Binder design against a bacterial glyoxalase-family protein

A leucine on one strand of the target sits amid several side chains of the starting design, a 64-residue minibinder that pairs with that strand backbone to backbone. The target is a bacterial glyoxalase/bleomycin resistance protein/dioxygenase.

Target sequence: MLAIPTGSEPRARDFYGGLLGLTEQVKPPNLARRGGLWFTLGDRELHLGIDPEFRPARKAHVAILVPSLAELRAKLEAGRVRVWTDEPLPGMDRFYAEDPFGNRLEFLQPLAVPDR

Starting binder: MEQAAVFYVDDDDRLAAEFVEFRGLSLLLYTDREGRLRVVVGRSREELERDPEVREVRRRLAAQ

In silico complex, binder last:
Amino acid sequence: MLAIPTGSEPRARDFYGGLLGLTEQVKPPNLARRGGLWFTLGDRELHLGIDPEFRPARKAHVAILVPSLAELRAKLEAGRVRVWTDEPLPGMDRFYAEDPFGNRLEFLQPLAVPDR
Amino acid sequence: MEQAAVFYVDDDDRLAAEFVEFRGLSLLLYTDREGRLRVVVGRSREELERDPEVREVRRRLAAQ
């Protein structure tokens, strides 16, 4: 579960649903009153939970494999989202981004598999 | 996002690892001893399971 601030669902929906293009899941009625959002991500779910004492984690984060890293990076940059890189990750292309709340996201795509 | 996978990188000292099929490749995603994401890529699950790095990760998982 990824934490977000109280009352942040509209901003989170714009970022994860809108900009990232994730499909929002409808929460069961008994969970809907707790707040937060659920998104589909491949055969997995990304759960955003309300934390009234929200602070971005220093190193814990979500890593997401995506089908086109270059396309996603272009969308994020067009949306003025901060993106950056770090030391190379063998076998992968990768960049980091921040969501509107300061949560770190790691996006990656495999490089071509070597003939060896 | 039709083909995607999610992996949580945490700050505890437990080894986290997951096998993922992604766009025709077989991957092992895991956290190293410094808590950083590492990935081993193979053309098939069988190729991946023969990789010495993958064998070491499986050994560490079994030990915890």
């Amino acid at each position: 579960m990824l934490a977000i601030p109280t009352g942040s669902e509209p901003r989170a929906r714009d970022f994860y649903g809108g900009l990232l293009g994730l499909t929002e899941q409808v929460k069961p009625p008994n969970l809907a009153r707790r707040g937060g959002l659920w998104f589909t991500l491949g055969d997995r779910e990304l759960h955003l939970g309300i934390d009234p004492e929200f602070r971005p984690a220093r190193k814990a984060h979500v890593a997401i494999l995506v089908p086109s890293l270059a396309e996603l990076r272009a969308k994020l940059e067009a949306g003025r989202v901060r993106v950056w890189t770090d030391e190379p990750l063998p076998g992968m292309d990768r960049f980091y981004a921040e969501d509107p709340f300061g949560n770190r996201l790691e996006f990656l795509q495999p490089l071509a598999v070597p003939d060896r | 996002m039709e083909q995607a996978a999610v992996f949580y990188v945490d700050d505890d000292d437990r080894l986290a690892a997951e096998f993922v099929e992604f766009r025709g490749l077989s991957l092992l995603l895991y956290t190293d001893r410094e808590g950083r994401l590492r990935v081993v890529v193979g053309r098939s699950r069988e190729e991946l399971e023969r990789d010495p790095e993958v064998r070491e990760v499986r050994r560490r998982l079994a030990a915890q």

All structures here are computed, as is every verdict on whether binding rises, falls or holds; nothing is measured. Each step makes one or more swaps in the parent, the best binder so far, and is compared with it. Target residues are marked as such; all others are the binder's.

1. Q: What do Tyr8Trp and Leu37Tyr do together? A: The design scores far below the parent. Tyr8, on the first strand, lay against target Met1 and Val62, and Leu37, on the fourth, against target Glu106 and Leu108. The variant cannot be placed reliably, so contacts offer no explanation, and neither swap can be singled out.

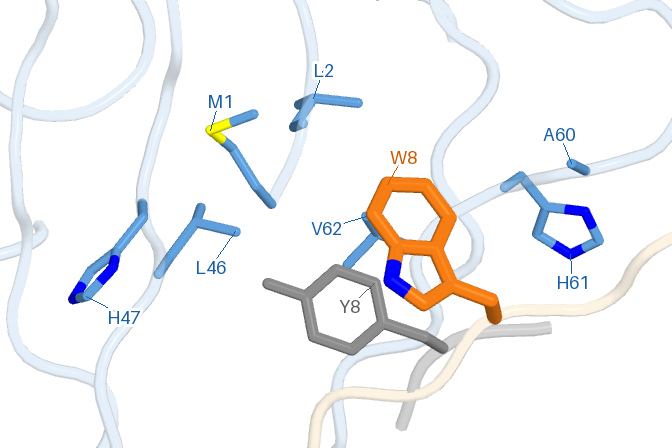
Tyr8Trp near target Met1, His61 and Val62, with the old side chain gray, the new one orange and target residues blue. Throughout, dashed lines are the polar contacts of just the one model drawn; some don't hold up in repeat predictions, and the text doesn't count them.

2. Q: How does Arg43Met, in a loop, fare? A: Predicted binding is essentially unchanged, and the parent stays. Arg43 rested on target Val113, while methionine rests on target Pro114, suggesting that this contact needs no positive charge.

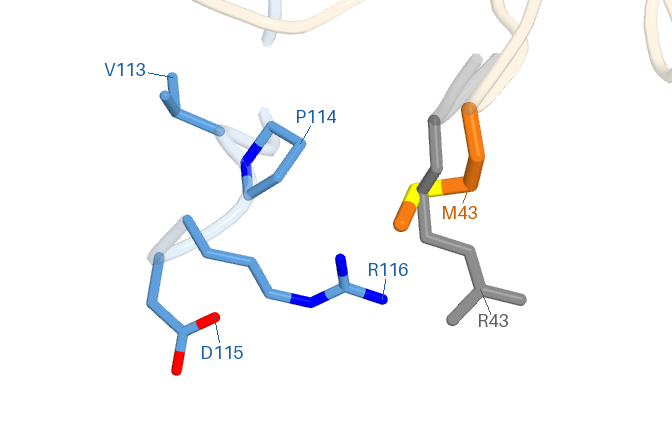
Arg43Met beside target Val113 and Pro114.

3. Q: What follows from Val20Ile on the second strand? A: It is a predicted gain and becomes the parent. Valine only grazed target Leu65, whereas isoleucine presses against it and target Arg44. The extra carbon probably fills nonpolar space, outweighing a lost hydrogen bond from the Val6 backbone to target Arg44.

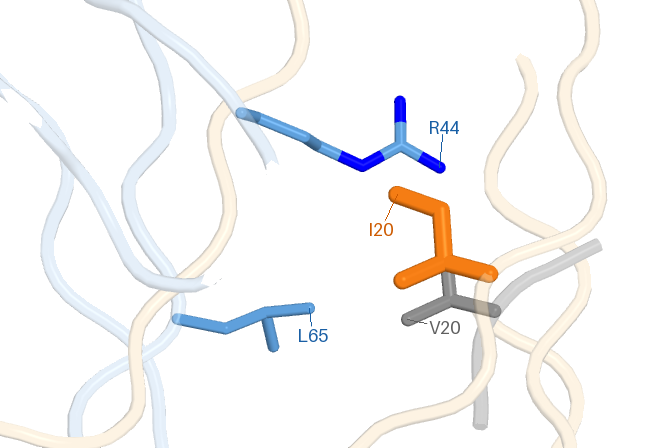
Val20Ile with target Arg44 and Leu65.

4. Q: How do the loop swaps Gln3Leu and Ala4His affect binding? A: The pair is expected to hurt. Gln3 had little contact, while Leu3 meets target Leu22, Leu41, Ile64 and Val66 and forms a backbone hydrogen bond with target Gly42. Position 4 trades contact with target Leu41 for a backbone bond to target Leu65. However, Met1, Ala5 and Tyr8 lose packing, so the rearrangement may cost more than it adds.

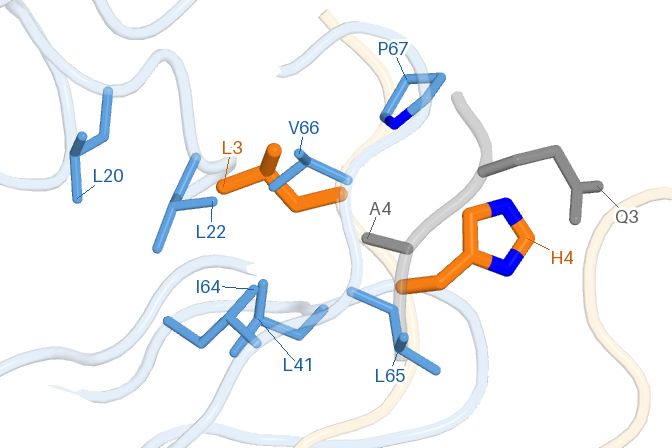
Gln3Leu and Ala4His near target Leu22, Leu41 and Leu65, with the old binder laid onto the new pose.

5. Q: What about Gln3Tyr with Val9Ile? A: The design scores level with the parent and is not kept. Tyr3 reaches a nonpolar patch including target Leu22, Leu41 and Leu72 and hydrogen-bonds to the backbone of target Leu20 and Gly42. Ile9 retains valine's strand pairing and contact with target His61. Packing lost by Met1, Ala4 and Ala5 may offset the additions.

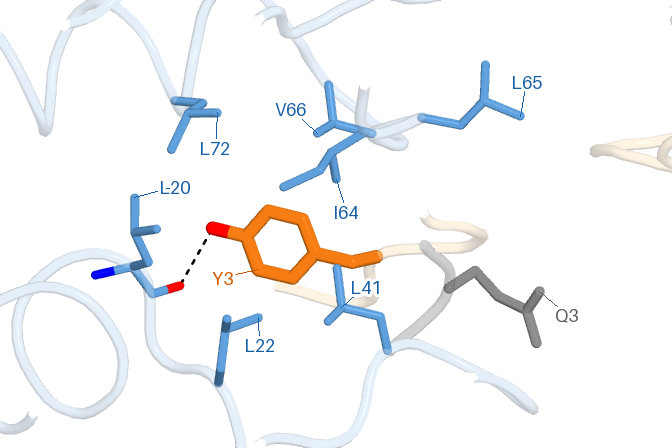
Gln3Tyr among target Leu20, Leu22, Leu41 and Leu72.

6. Q: What is the effect of Ala5Ile on the first strand? A: It is predicted to weaken binding. Ala5 nestled against target Leu65 and paired with its backbone. Ile5 does neither and only brushes target Arg44 and Ala63, so a branched side chain may be too bulky for this pairing.

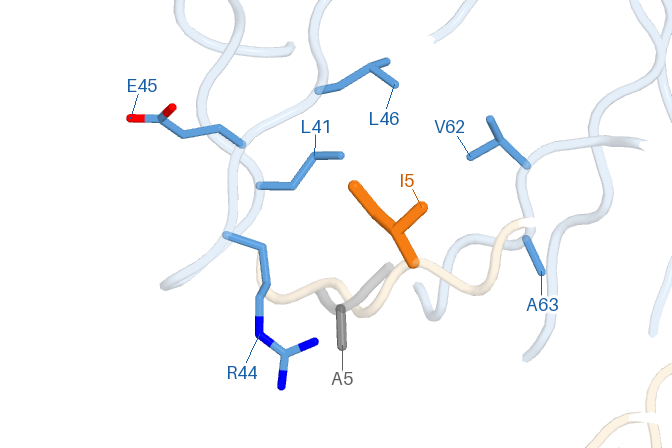
Ala5Ile near target Arg44 and Ala63, with the old binder laid onto the new pose.

7. Q: How do Ala4Arg and Phe7Leu compare with the parent? A: They bring a large predicted loss. Ala4 sat against target Leu41, but the long, charged arginine only skims that area. Leu7 preserves the backbone bond to target Ala63, and Ile20 loses touch with target Arg44. These modest changes do not show which swap is responsible.

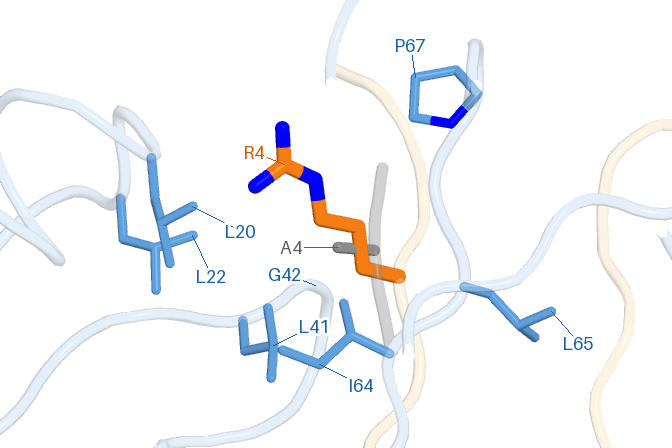
Ala4Arg near target Leu41, Gly42 and Leu65.

8. Q: What happens with Met1Val and Leu37Trp? A: The predicted effect is strongly negative. Met1 bonded to the backbone of target Gly21 and lay across target Leu22, Val66 and Pro67; the shorter valine keeps only target Val66. Trp37 still touches target Leu108 and now hydrogen-bonds to target Glu106. Shorter reach at position 1 or crowding at 37 could be the cause.

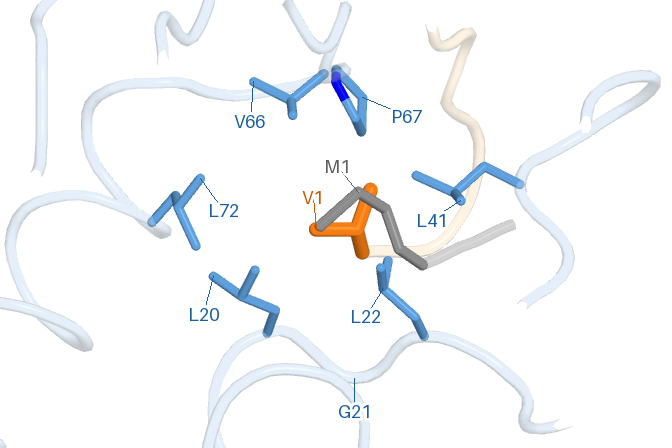
Met1Val near target Gly21, Leu22, Val66 and Pro67.

9. Q: What does Arg38Lys do on the fourth strand? A: Its predicted effect is neutral, and the parent stays. Both side chains are positive and merely graze target Leu89. Ile20 loses its contact with target Arg44 at no evident cost.

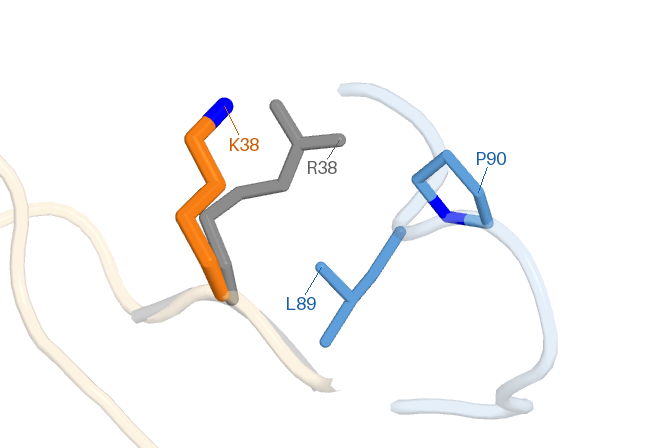
Arg38Lys near target Leu89 and Pro90.

10. Q: How does Leu29Lys, on the third strand, fare? A: It scores far below the parent. Leu29 leaned on target Leu65, while lysine finds no lasting partner. A charge probably suits this nonpolar cluster poorly and may also unsettle the binder's own sheet.

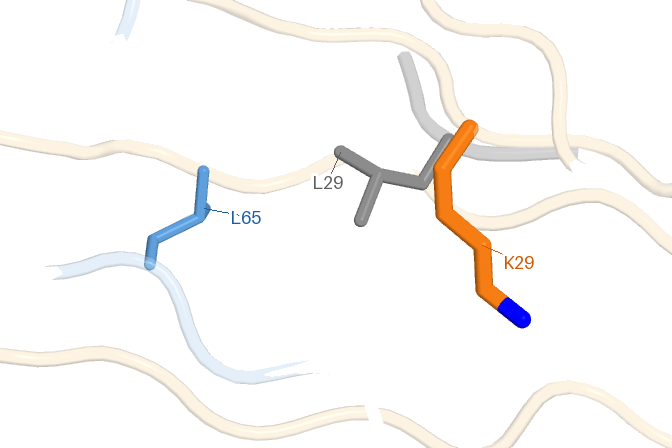
Leu29Lys beside target Leu65.

11. Q: What results from Tyr8Glu with Leu25Phe? A: The pair is predicted to strengthen binding greatly, and this design becomes the parent. Glu8 gives up tyrosine's packing against target Met1, Leu46 and Val62. On the third strand, Leu25 met target Pro110 and Pro114, whereas Phe25 spreads along target Pro110, Leu111, Ala112 and Val113. Phe22 and Leu27 gain contacts, and Asp11 bonds to the backbone of target Lys59. The broad ring plausibly suits that nonpolar stretch, but this step cannot divide the credit.

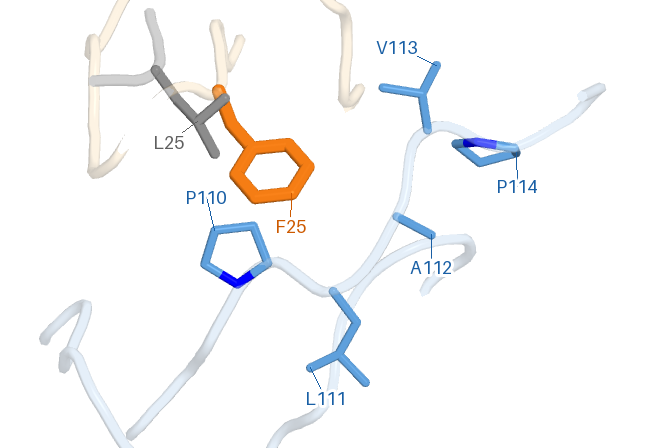
Leu25Phe along target Pro110 to Pro114.

12. Q: What does Leu37His do alone? A: It is expected to hurt badly. Histidine hydrogen-bonds to target Glu106 and touches target His61 but abandons target Leu108. Ala5 and Val9 also lose their backbone bonds to the target strand. Every ring tried here accompanies a large predicted loss, suggesting that leucine's shape matters, though only histidine is tested by itself.

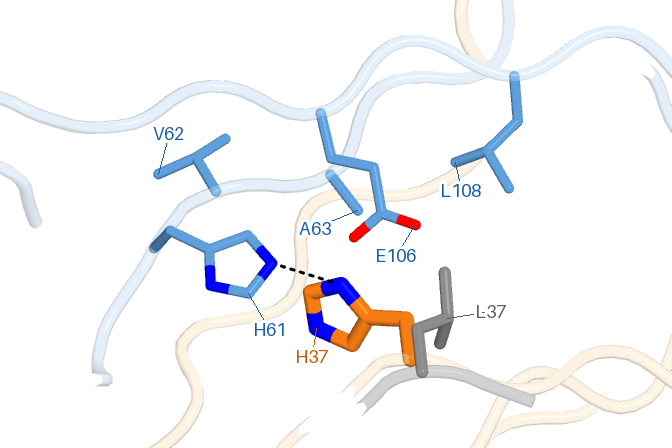
Leu37His among target His61, Glu106 and Leu108.

13. Q: How does Met1Thr affect binding? A: The predicted effect is negative. Met1 lay against target Leu22 and Val66, while threonine holds no consistent contact. Like valine earlier, it is probably too short to cover this patch.

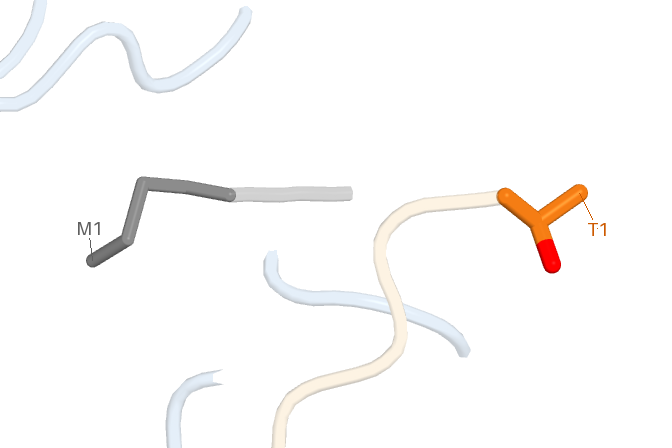
Met1Thr, with the old binder laid onto the new pose and no target residue near enough to draw.

14. Q: What comes of Glu8Val with Phe22Ala? A: The result is a large predicted loss. Position 8 hardly engages the target either way. Phe22, on the second strand, covered target Leu65, Val66, Pro67 and Pro110, a surface alanine can scarcely reach. Losing the ring is a likely cause, although it is not isolated.

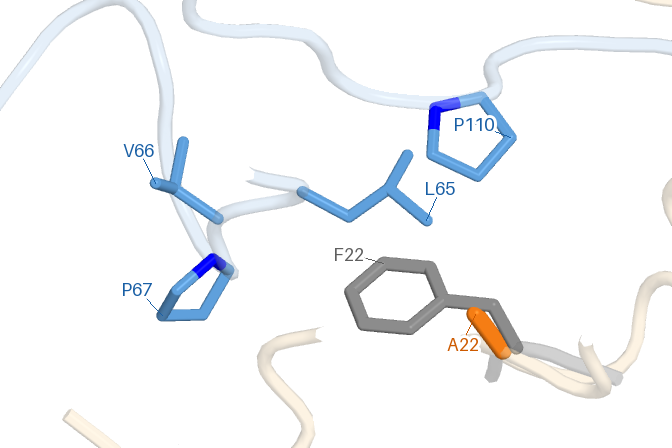
Phe22Ala facing target Leu65, Val66, Pro67 and Pro110.

15. Q: And Glu8Leu with Glu18Asn? A: This design scores far below the parent. Leu8 makes only glancing contact, and the neutral Asn18 cannot keep the second strand's salt bridge to target Arg44. Asp11 also loses its bonds to the backbone of target Lys59 and Ala60. These lost polar links may explain the drop, but either swap could contribute.

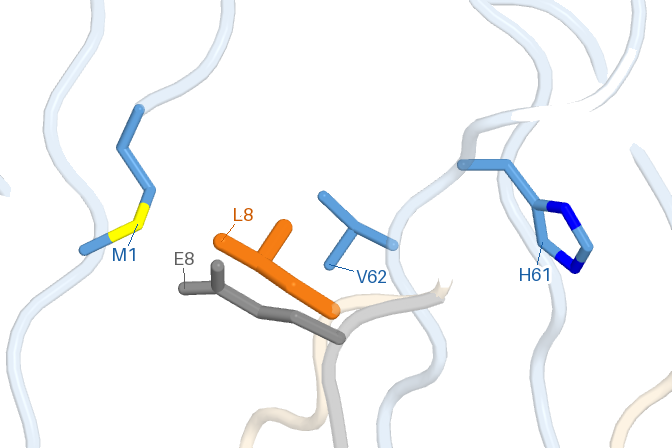
Glu8Leu near target Met1, His61 and Val62.

16. Q: How do Phe25Val and Val41Leu fare? A: Together they are predicted to weaken binding. Of the ring's contacts, Val25 retains only target Val113. On the fourth strand, Leu41 keeps target Gly91 and Met92 and exchanges target Val113 for Pro110. Leu27 loses its hold on target Leu65 and Pro110, so thinner coverage here may be the cost.

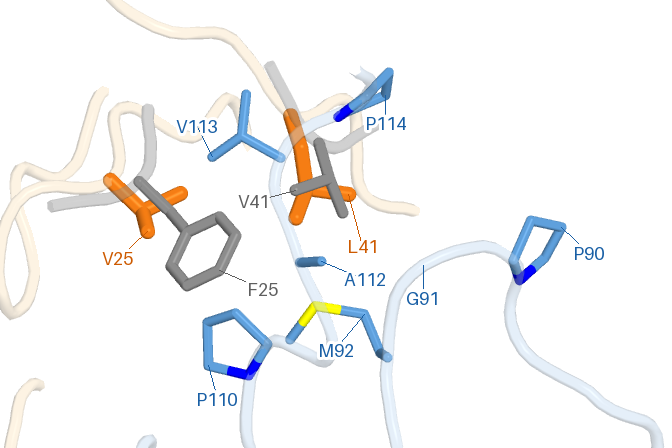
Phe25Val and Val41Leu near target Met92, Pro110 and Val113.

17. Q: What does Phe25Leu do by itself? A: It scores below the parent. Leucine returns to target Pro110 and Pro114, leaving target Leu111, Ala112 and Val113, while Phe22, Leu27 and Val41 each shed packing. This reversal isolates a predicted benefit of Phe25, probably from its broader surface, though Glu8 may also have contributed in step 11.

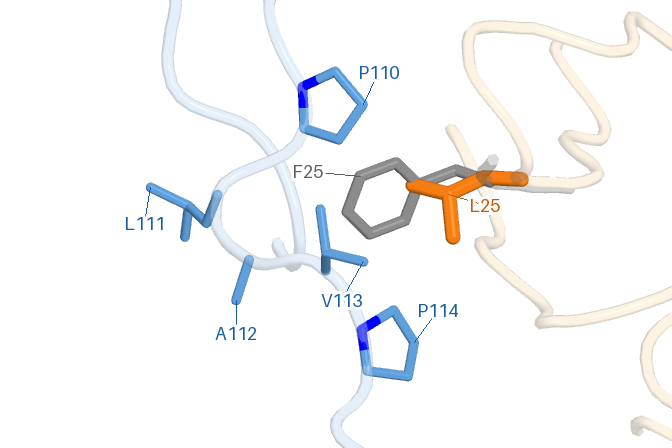
Phe25Leu along target Pro110 to Pro114.

18. Q: What do the loop swaps Asp11Phe and Glu34Gln bring? A: They are expected to hurt. Phe11 lies against target Lys59 and Ala60 but lacks aspartate's hydrogen bonds to their backbone. Gln34 loses glutamate's faint contact with target Lys59. Both swaps remove a negative charge near that lysine, which may also matter.

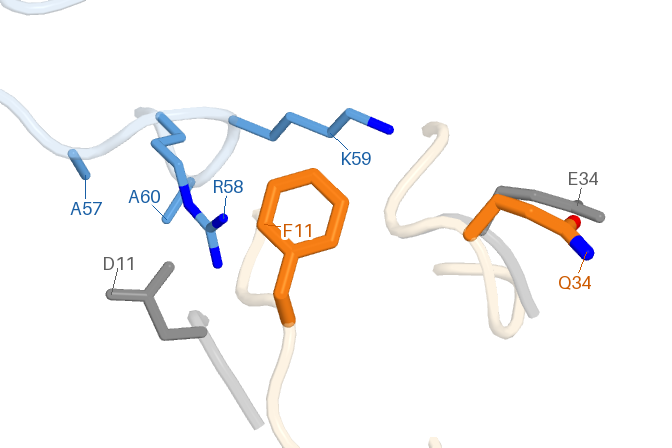
Asp11Phe and Glu34Gln near target Arg58, Lys59 and Ala60.

The best design overall comes from step 11. It carries Tyr8Glu, Val20Ile and Leu25Phe, scores far above the start and has a confidently modelled interface.

Final binder: MEQAAVFEVDDDDRLAAEFIEFRGFSLLLYTDREGRLRVVVGRSREELERDPEVREVRRRLAAQ

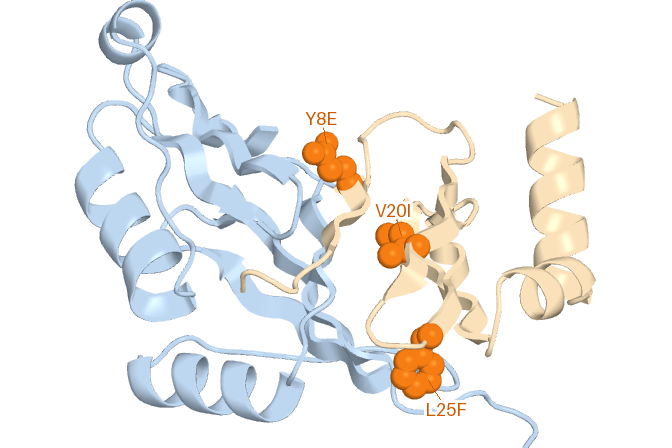
The final complex, with the target pale blue, the binder pale orange and side chains that differ from the start as orange spheres.

The predictions favor a binder whose Ala5, Phe7 and Val9 pair with the backbone of target Leu65, Ala63 and His61, with position 5 kept small. Around target Leu65 they favor nonpolar Ile20, Phe22 and Leu27, with leucine retained at 29. They also favor an aromatic ring at 25 along target Pro110 to Val113, leucine at 37 against target Glu106 and Leu108, and a long nonpolar residue at 1.

Support for Glu8, for Glu18 opposite target Arg44 and for Asp11 beside target Lys59 comes only from paired swaps and is less certain. Positions 38 and 43 tolerate the alternatives tried. The predictions argue against bulk at 5, lysine at 29, rings at 37, smaller side chains at 1, 22 or 25, and new contacts that come at the expense of strand pairing.